A binder for this site on a bacterial DNA-binding transcriptional regulator of the IscR family faces a mixed chemical problem. The surface sets phenylalanine rings beside charged and amide side chains, and includes a loop rich in proline and alanine. Nonpolar groups must therefore be covered without stranding the polar groups among them.

Target sequence: MQFSSRFTIAVHILLAVNEFEGQFKTTSFFLGNSVNVNPVIIRKTLGQLKDAGLVTVEAGVGGAALAKEPKKITLWDIFCAVEDKKEDLFHFHDPNPDCPVGGNIHAVMDGRLKKFKRNLQKDMDDVTLQDLVKDLRKELKKNRKLGFAPAPAEEE

Starting sequence of the 65-residue minibinder: GEEAAKKALIRLMYSFFFYSQSGEFPEVIARIKREIEELAPVIAEIDNPEMKDLLEALMEAAARH

Predicted starting complex, target first:
Amino acid sequence: MQFSSRFTIAVHILLAVNEFEGQFKTTSFFLGNSVNVNPVIIRKTLGQLKDAGLVTVEAGVGGAALAKEPKKITLWDIFCAVEDKKEDLFHFHDPNPDCPVGGNIHAVMDGRLKKFKRNLQKDMDDVTLQDLVKDLRKELKKNRKLGFAPAPAEEE
Amino acid sequence: GEEAAKKALIRLMYSFFFYSQSGEFPEVIARIKREIEELAPVIAEIDNPEMKDLLEALMEAAARH
């Protein structure tokens, strides 16, 4: 099983909103170009983040802003905002209860899967958006010293 | 074309953001400002209000710098 790209898209959106705030309105058009996805996906993701209390979105000309300080937003908060609450991290199939294996597979696996989920939550709770902001700014400083710009001026 | 102008605008916004974060690149900033001026009439001929709004924001940011 793989995590969906919804989480990394959401983190990207929040970083862009934080870094471009004050210079540029972070509209779905602007964010879609940065994330490289259809603006429909950006708008859906912004709606989920808004419903979770992580952003505000200005109606009409619309840009997004953080609703909370980056240090108060954990990666777990972001994950919960954009992942489907009805789906478990590990989707369980429907075993045949008449089989000795099928009738016991939940008893064998459920405790371990719950522990894995708790460990993931703990790890993601320990990382904040502010931590990622610091990492991003460190990378930007490194790029400036090397003369590297990820998307330089149009070369053609 | 409109797609080429959009790419140029977005690249200028990224470059301005990147180089404006320190005082080490005044000549690059000056070049970016000239490129913004050259792009403005091209975007003016395009019927895309989102691109015009972004150009205005970029011009405003550049003027403040």

In the starting model, binder helix 1 reaches from target Phe29 and Asn33, past Phe20, to Leu140 and Ala149, while helix 3 lies against target Phe24, Phe29 and Phe30. Each candidate carries one change to the parent sequence, meaning the best design so far, and replaces it only by ranking higher. All structures described, and all gains, losses and ties, are computed estimates rather than measurements.

## Candidate 1: A61F

With A61F in place, the binder is predicted to underperform the parent sequence. Ala61, in binder helix 3, only grazes target Gln23 and Phe24, and the variant yields no reliable model of the complex. A phenyl ring could in principle pair with Phe24, but there may be too little room for one here.

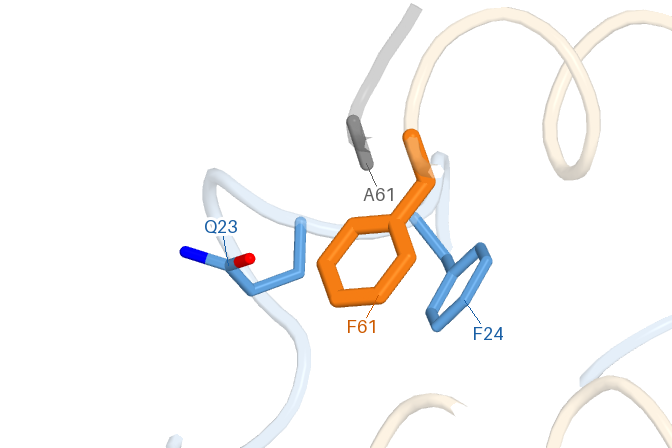
A61F beside target Gln23 and Phe24, with the old side chain gray, the new one orange and target residues blue. Here and below, any dashes link polar atoms that lie close in one sampled model; the text follows the consensus of the predictions, so the two can differ.

## Candidate 2: F17K

Computed affinity for the target decreases following F17K, with the parent sequence as reference. Phe17 of binder helix 1 rests against target Glu19 and Phe20. Lysine might pair with the glutamate, but the variant cannot be placed with confidence, which suggests that a complementary charge does not replace the aromatic contact.

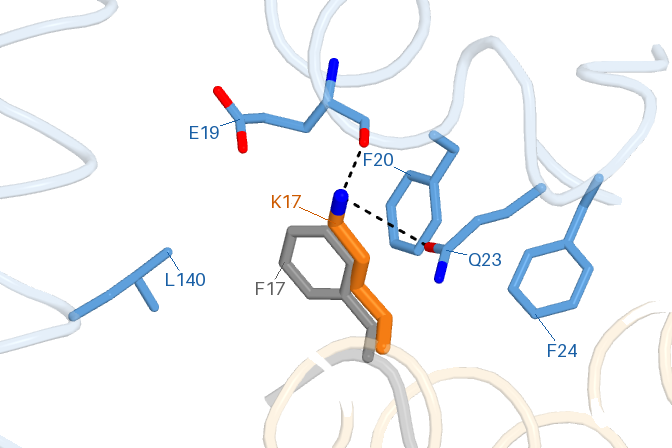
F17K among target Glu19, Phe20, Gln23, Phe24 and Leu140.

## Candidate 3: F18E

The prediction flags F18E as probably binding more loosely than the parent sequence. Phe18, in binder helix 1, nestles among target Leu140, Asn143, Arg144 and Ala149. No dependable arrangement emerges for glutamate, which presumably covers less surface and is costly to remove from water, even near an arginine.

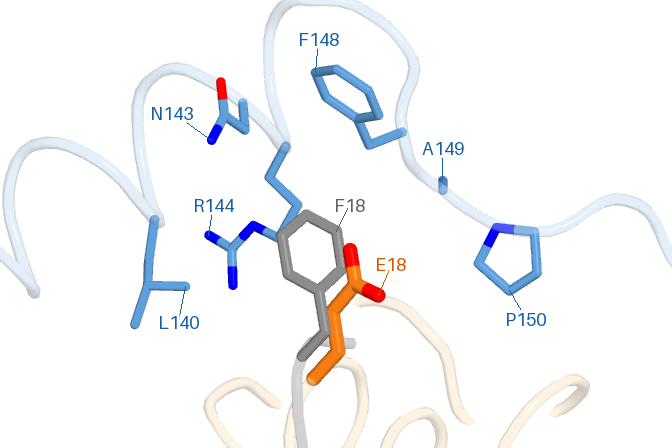
F18E with target Leu140, Asn143, Arg144 and Ala149.

## Candidate 4: S15Y

In the S15Y variant, the modelled association with the target is weaker than in the parent sequence. Ser15 of binder helix 1 lightly brushes target Ala151 and Pro152. The variant's binding geometry is uncertain, but the much larger tyrosine may crowd this loop.

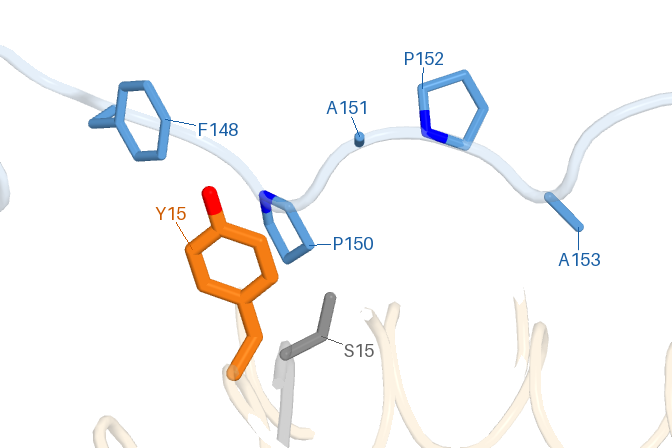
S15Y next to target Phe148 and Pro150 through Ala153.

## Candidate 5: Y14Q

Binding after Y14Q is expected to be weaker. Tyr14, in binder helix 1, forms a hydrogen bond to the backbone of target Ser34. Glutamine can also donate hydrogen bonds, yet it gives no convincing complex, perhaps because it lacks the reach and rigid surface of the phenol ring.

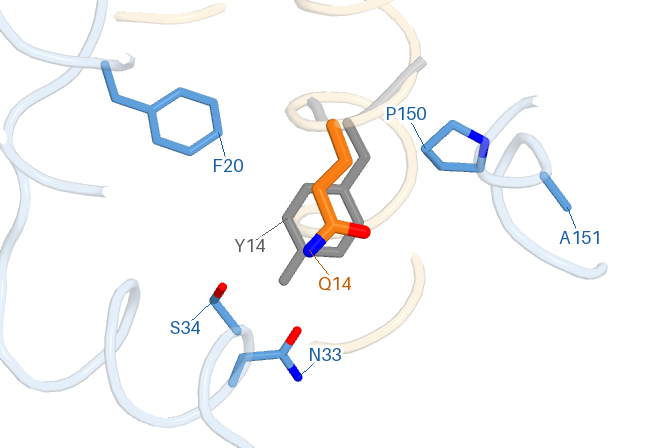
Y14Q with target Phe20, Asn33, Ser34, Pro150 and Ala151.

## Candidate 6: F17L

For F17L, predicted binding to the target is lower. Leucine keeps binder position 17 hydrophobic, but the model is too uncertain to show whether the contacts with target Glu19 and Phe20 survive. Since lysine also ranks lower, the size or flat face of phenylalanine seems to matter beyond its nonpolar character.

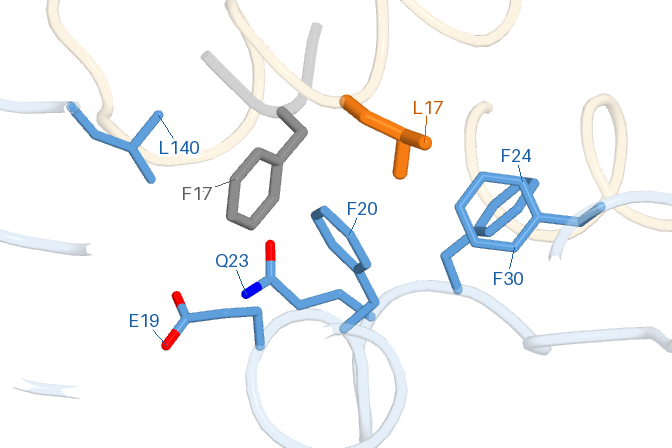
F17L near target Glu19, Phe20, Phe24 and Phe30.

## Candidate 7: M13Y

With M13Y in place, the binder appears in the calculations to fall short of the parent sequence. Met13 of binder helix 1 lies against target Phe24 and Phe30, whereas the tyrosine variant has no trustworthy placement. A bulky, rigid ring may not fit a space to which flexible methionine can adapt.

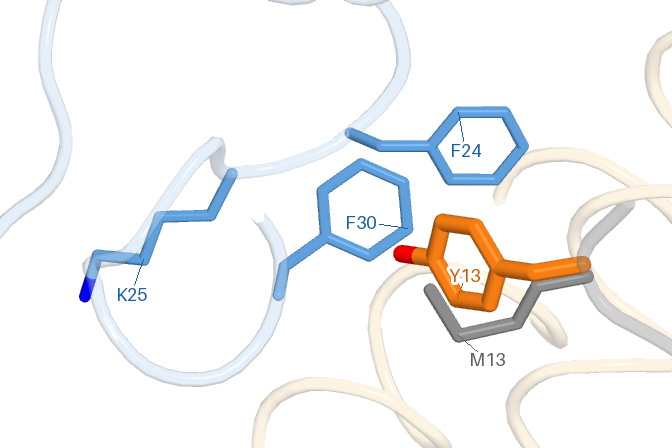
M13Y facing target Phe24, Lys25 and Phe30.

## Candidate 8: Y14T

Relative to the parent sequence, estimated affinity decreases following Y14T. Threonine retains a hydroxyl but is probably too short to reach the backbone of target Ser34 as binder Tyr14 does; its own contacts remain unresolved. Together with the glutamine result, this suggests that a polar group alone is insufficient. The starting design is still the parent sequence.

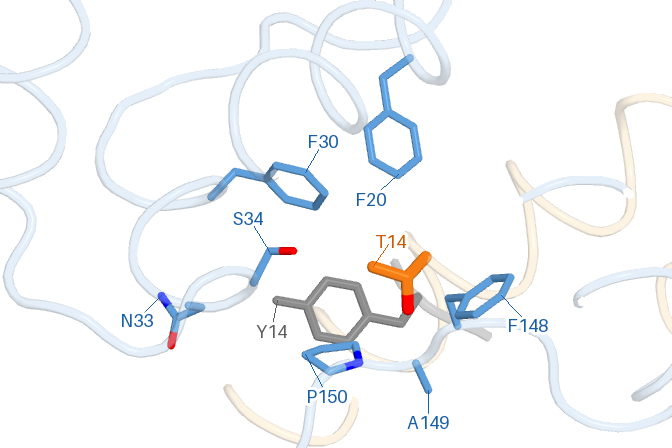
Y14T with target Phe20, Phe30, Asn33 and Ser34.

## Candidate 9: M13V

M13V is flagged by the prediction as probably binding more tightly than the parent sequence. Valine keeps methionine's contacts with target Phe24 and Phe30. Elsewhere, binder Ser15 gains a hydrogen bond to the backbone of target Ala151, and binder Ala57 settles against target Phe24. A compact side chain may let the surfaces approach more closely, which would also fit the loss with tyrosine. M13V is carried forward.

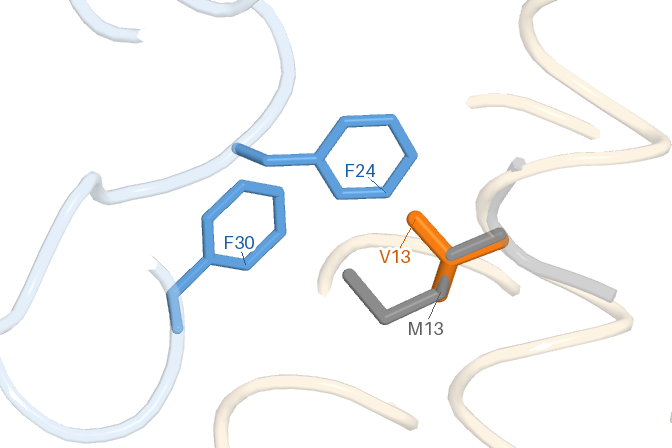
M13V against target Phe24 and Phe30.

## Candidate 10: R11V

In the R11V variant, the predicted hold on the target is far weaker than in the parent sequence. Arg11 of binder helix 1 forms a salt bridge with target Glu155 in the starting model, but in the current parent it only skims target Ala151. The valine variant cannot be positioned reliably, and so slight a contact does not explain so large a loss. Arginine stays.

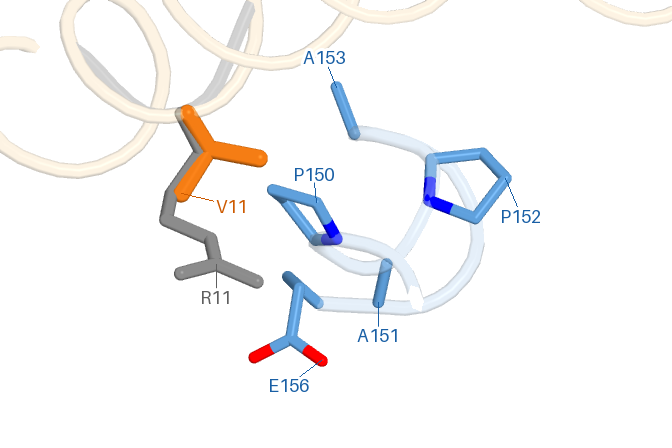
R11V laid onto the earlier design's pose, with target Pro150 through Ala153 and Glu156.

## Candidate 11: A57Q

Binding after A57Q is predicted to be much stronger. Ala57, in binder helix 3, contacts only target Phe24. Glutamine preserves that contact, extends along target Lys25 and hydrogen bonds to its backbone, so its length and terminal amide plausibly suit this partly polar loop. Binder Asp53 also gains a salt bridge with target Lys25, and binder Arg11 meets target Pro152, although the hydrogen bond from binder Ser15 is lost. A57Q joins M13V in the parent sequence.

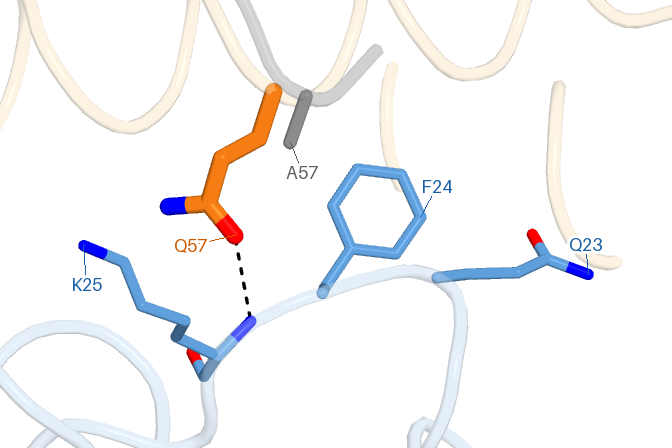
A57Q alongside target Gln23, Phe24 and Lys25.

## Candidate 12: L54P

For L54P, computed binding to the target is far lower. Leu54 of binder helix 3 covers target Phe24 and Phe30, and no credible complex is obtained with proline. Proline offers less nonpolar reach and lacks the backbone amide hydrogen that a helix uses, so it likely harms both the contact and the helix presenting it.

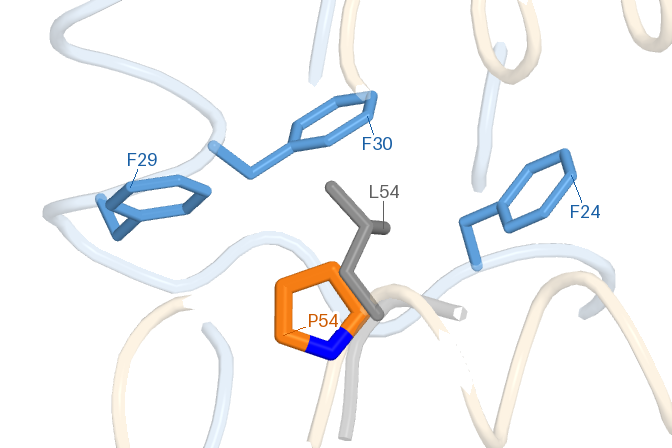
L54P with target Phe24, Phe29 and Phe30.

## Candidate 13: E50D

With E50D in place, the binder is expected to roughly match the parent sequence. Glutamate and aspartate at this position in binder helix 3 both lean on target Phe29. The contact apparently tolerates a shorter side chain of the same charge, and Glu50 is retained.

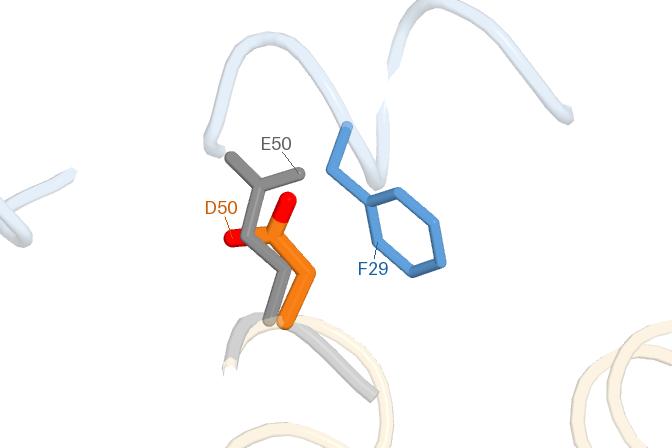
E50D beside target Phe29.

## Candidate 14: K6E

Modelled affinity following K6E is maintained at about the level of the parent sequence. Lys6 of binder helix 1 rests on target Phe29; glutamate does the same and adds a hydrogen bond to target Asn33, while binder Arg11 loses its contact with target Pro152. These effects may cancel, or each may be small. The charge reversal is not adopted.

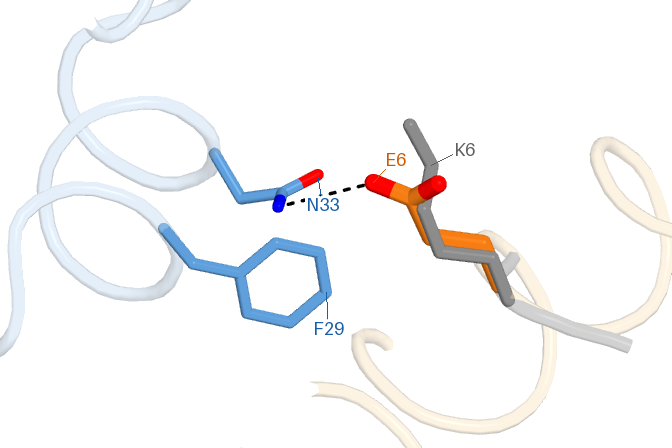
K6E near target Phe29 and Asn33.

## Candidate 15: I10F

The calculation marks I10F as a probably tighter binder than the parent sequence. Ile10, in binder helix 1, contacts target Asn33, whereas phenylalanine also reaches target Phe29 and Phe30. Binder Tyr14 additionally gains packing against target Phe20 and a hydrogen bond to Asn33. The larger ring seems to fill out an aromatic cluster spanning the interface, and I10F is carried forward.

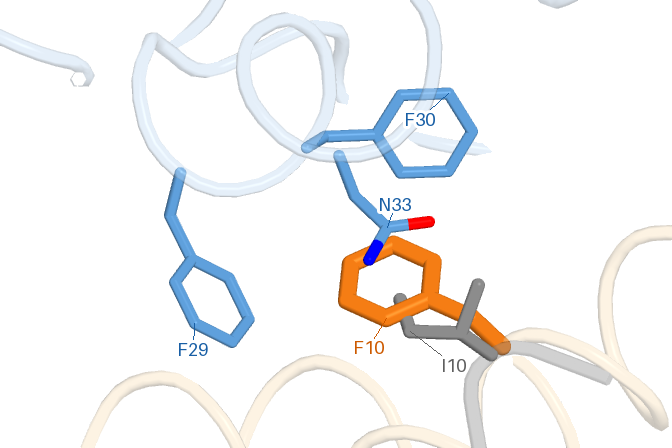
I10F with target Phe29, Phe30 and Asn33.

## Candidate 16: R11G

In the R11G variant, the computed association is about as strong as in the parent sequence. Binder Arg11 makes only glancing contact with target Ala151, Pro152 and Ala153, and glycine makes no persistent contact. The arginine thus appears dispensable here, and the earlier loss may reflect valine's branched shape or the different parent sequence. R11G is not adopted.

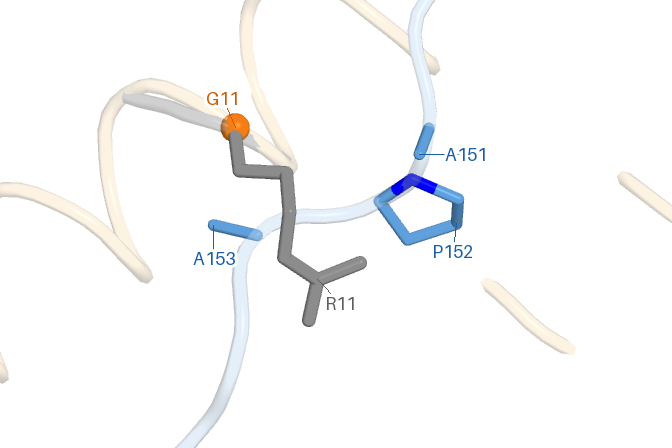
R11G next to target Ala151, Pro152 and Ala153.

## The resulting interface

The best design combines M13V, A57Q and I10F, and its predicted binding is far better than that of the starting design.

Final sequence: GEEAAKKALFRLVYSFFFYSQSGEFPEVIARIKREIEELAPVIAEIDNPEMKDLLEQLMEAAARH

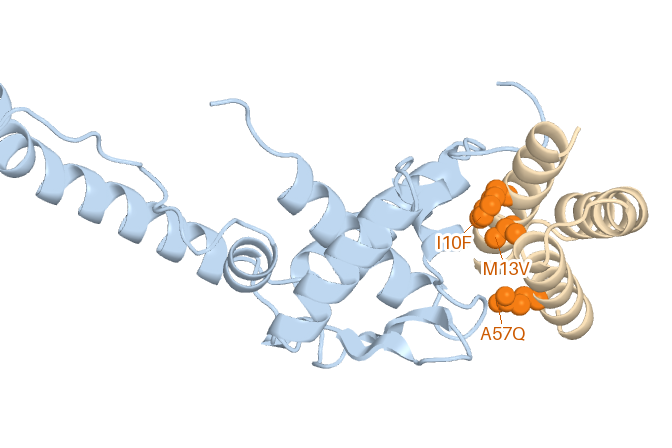
The whole final complex, with the target pale blue, the binder pale orange and the side chains that differ from the start as orange spheres.

The predictions favor a binder that covers target Phe24, Phe29 and Phe30 with nonpolar side chains of suitable size: aromatic Phe10, compact Val13, and Leu54 supported by Met51 and Leu58. Along helix 1 they favor rings, with Tyr14 hydrogen bonding to target Asn33 and the Ser34 backbone, Phe17 against target Glu19 and Phe20, and Phe18 in the patch around target Leu140 and Arg144. Target Lys25 is best served by polar partners, with binder Gln57 engaging its backbone and Asp53 its charge.

Binder positions 6 and 50 tolerate the acidic replacements tried, while position 11 accepts glycine but, in an earlier parent, not valine. The predictions disfavor bulky aromatics at positions 13, 15 and 61, replacement of the rings at 14, 17 and 18, and proline at 54 within helix 3.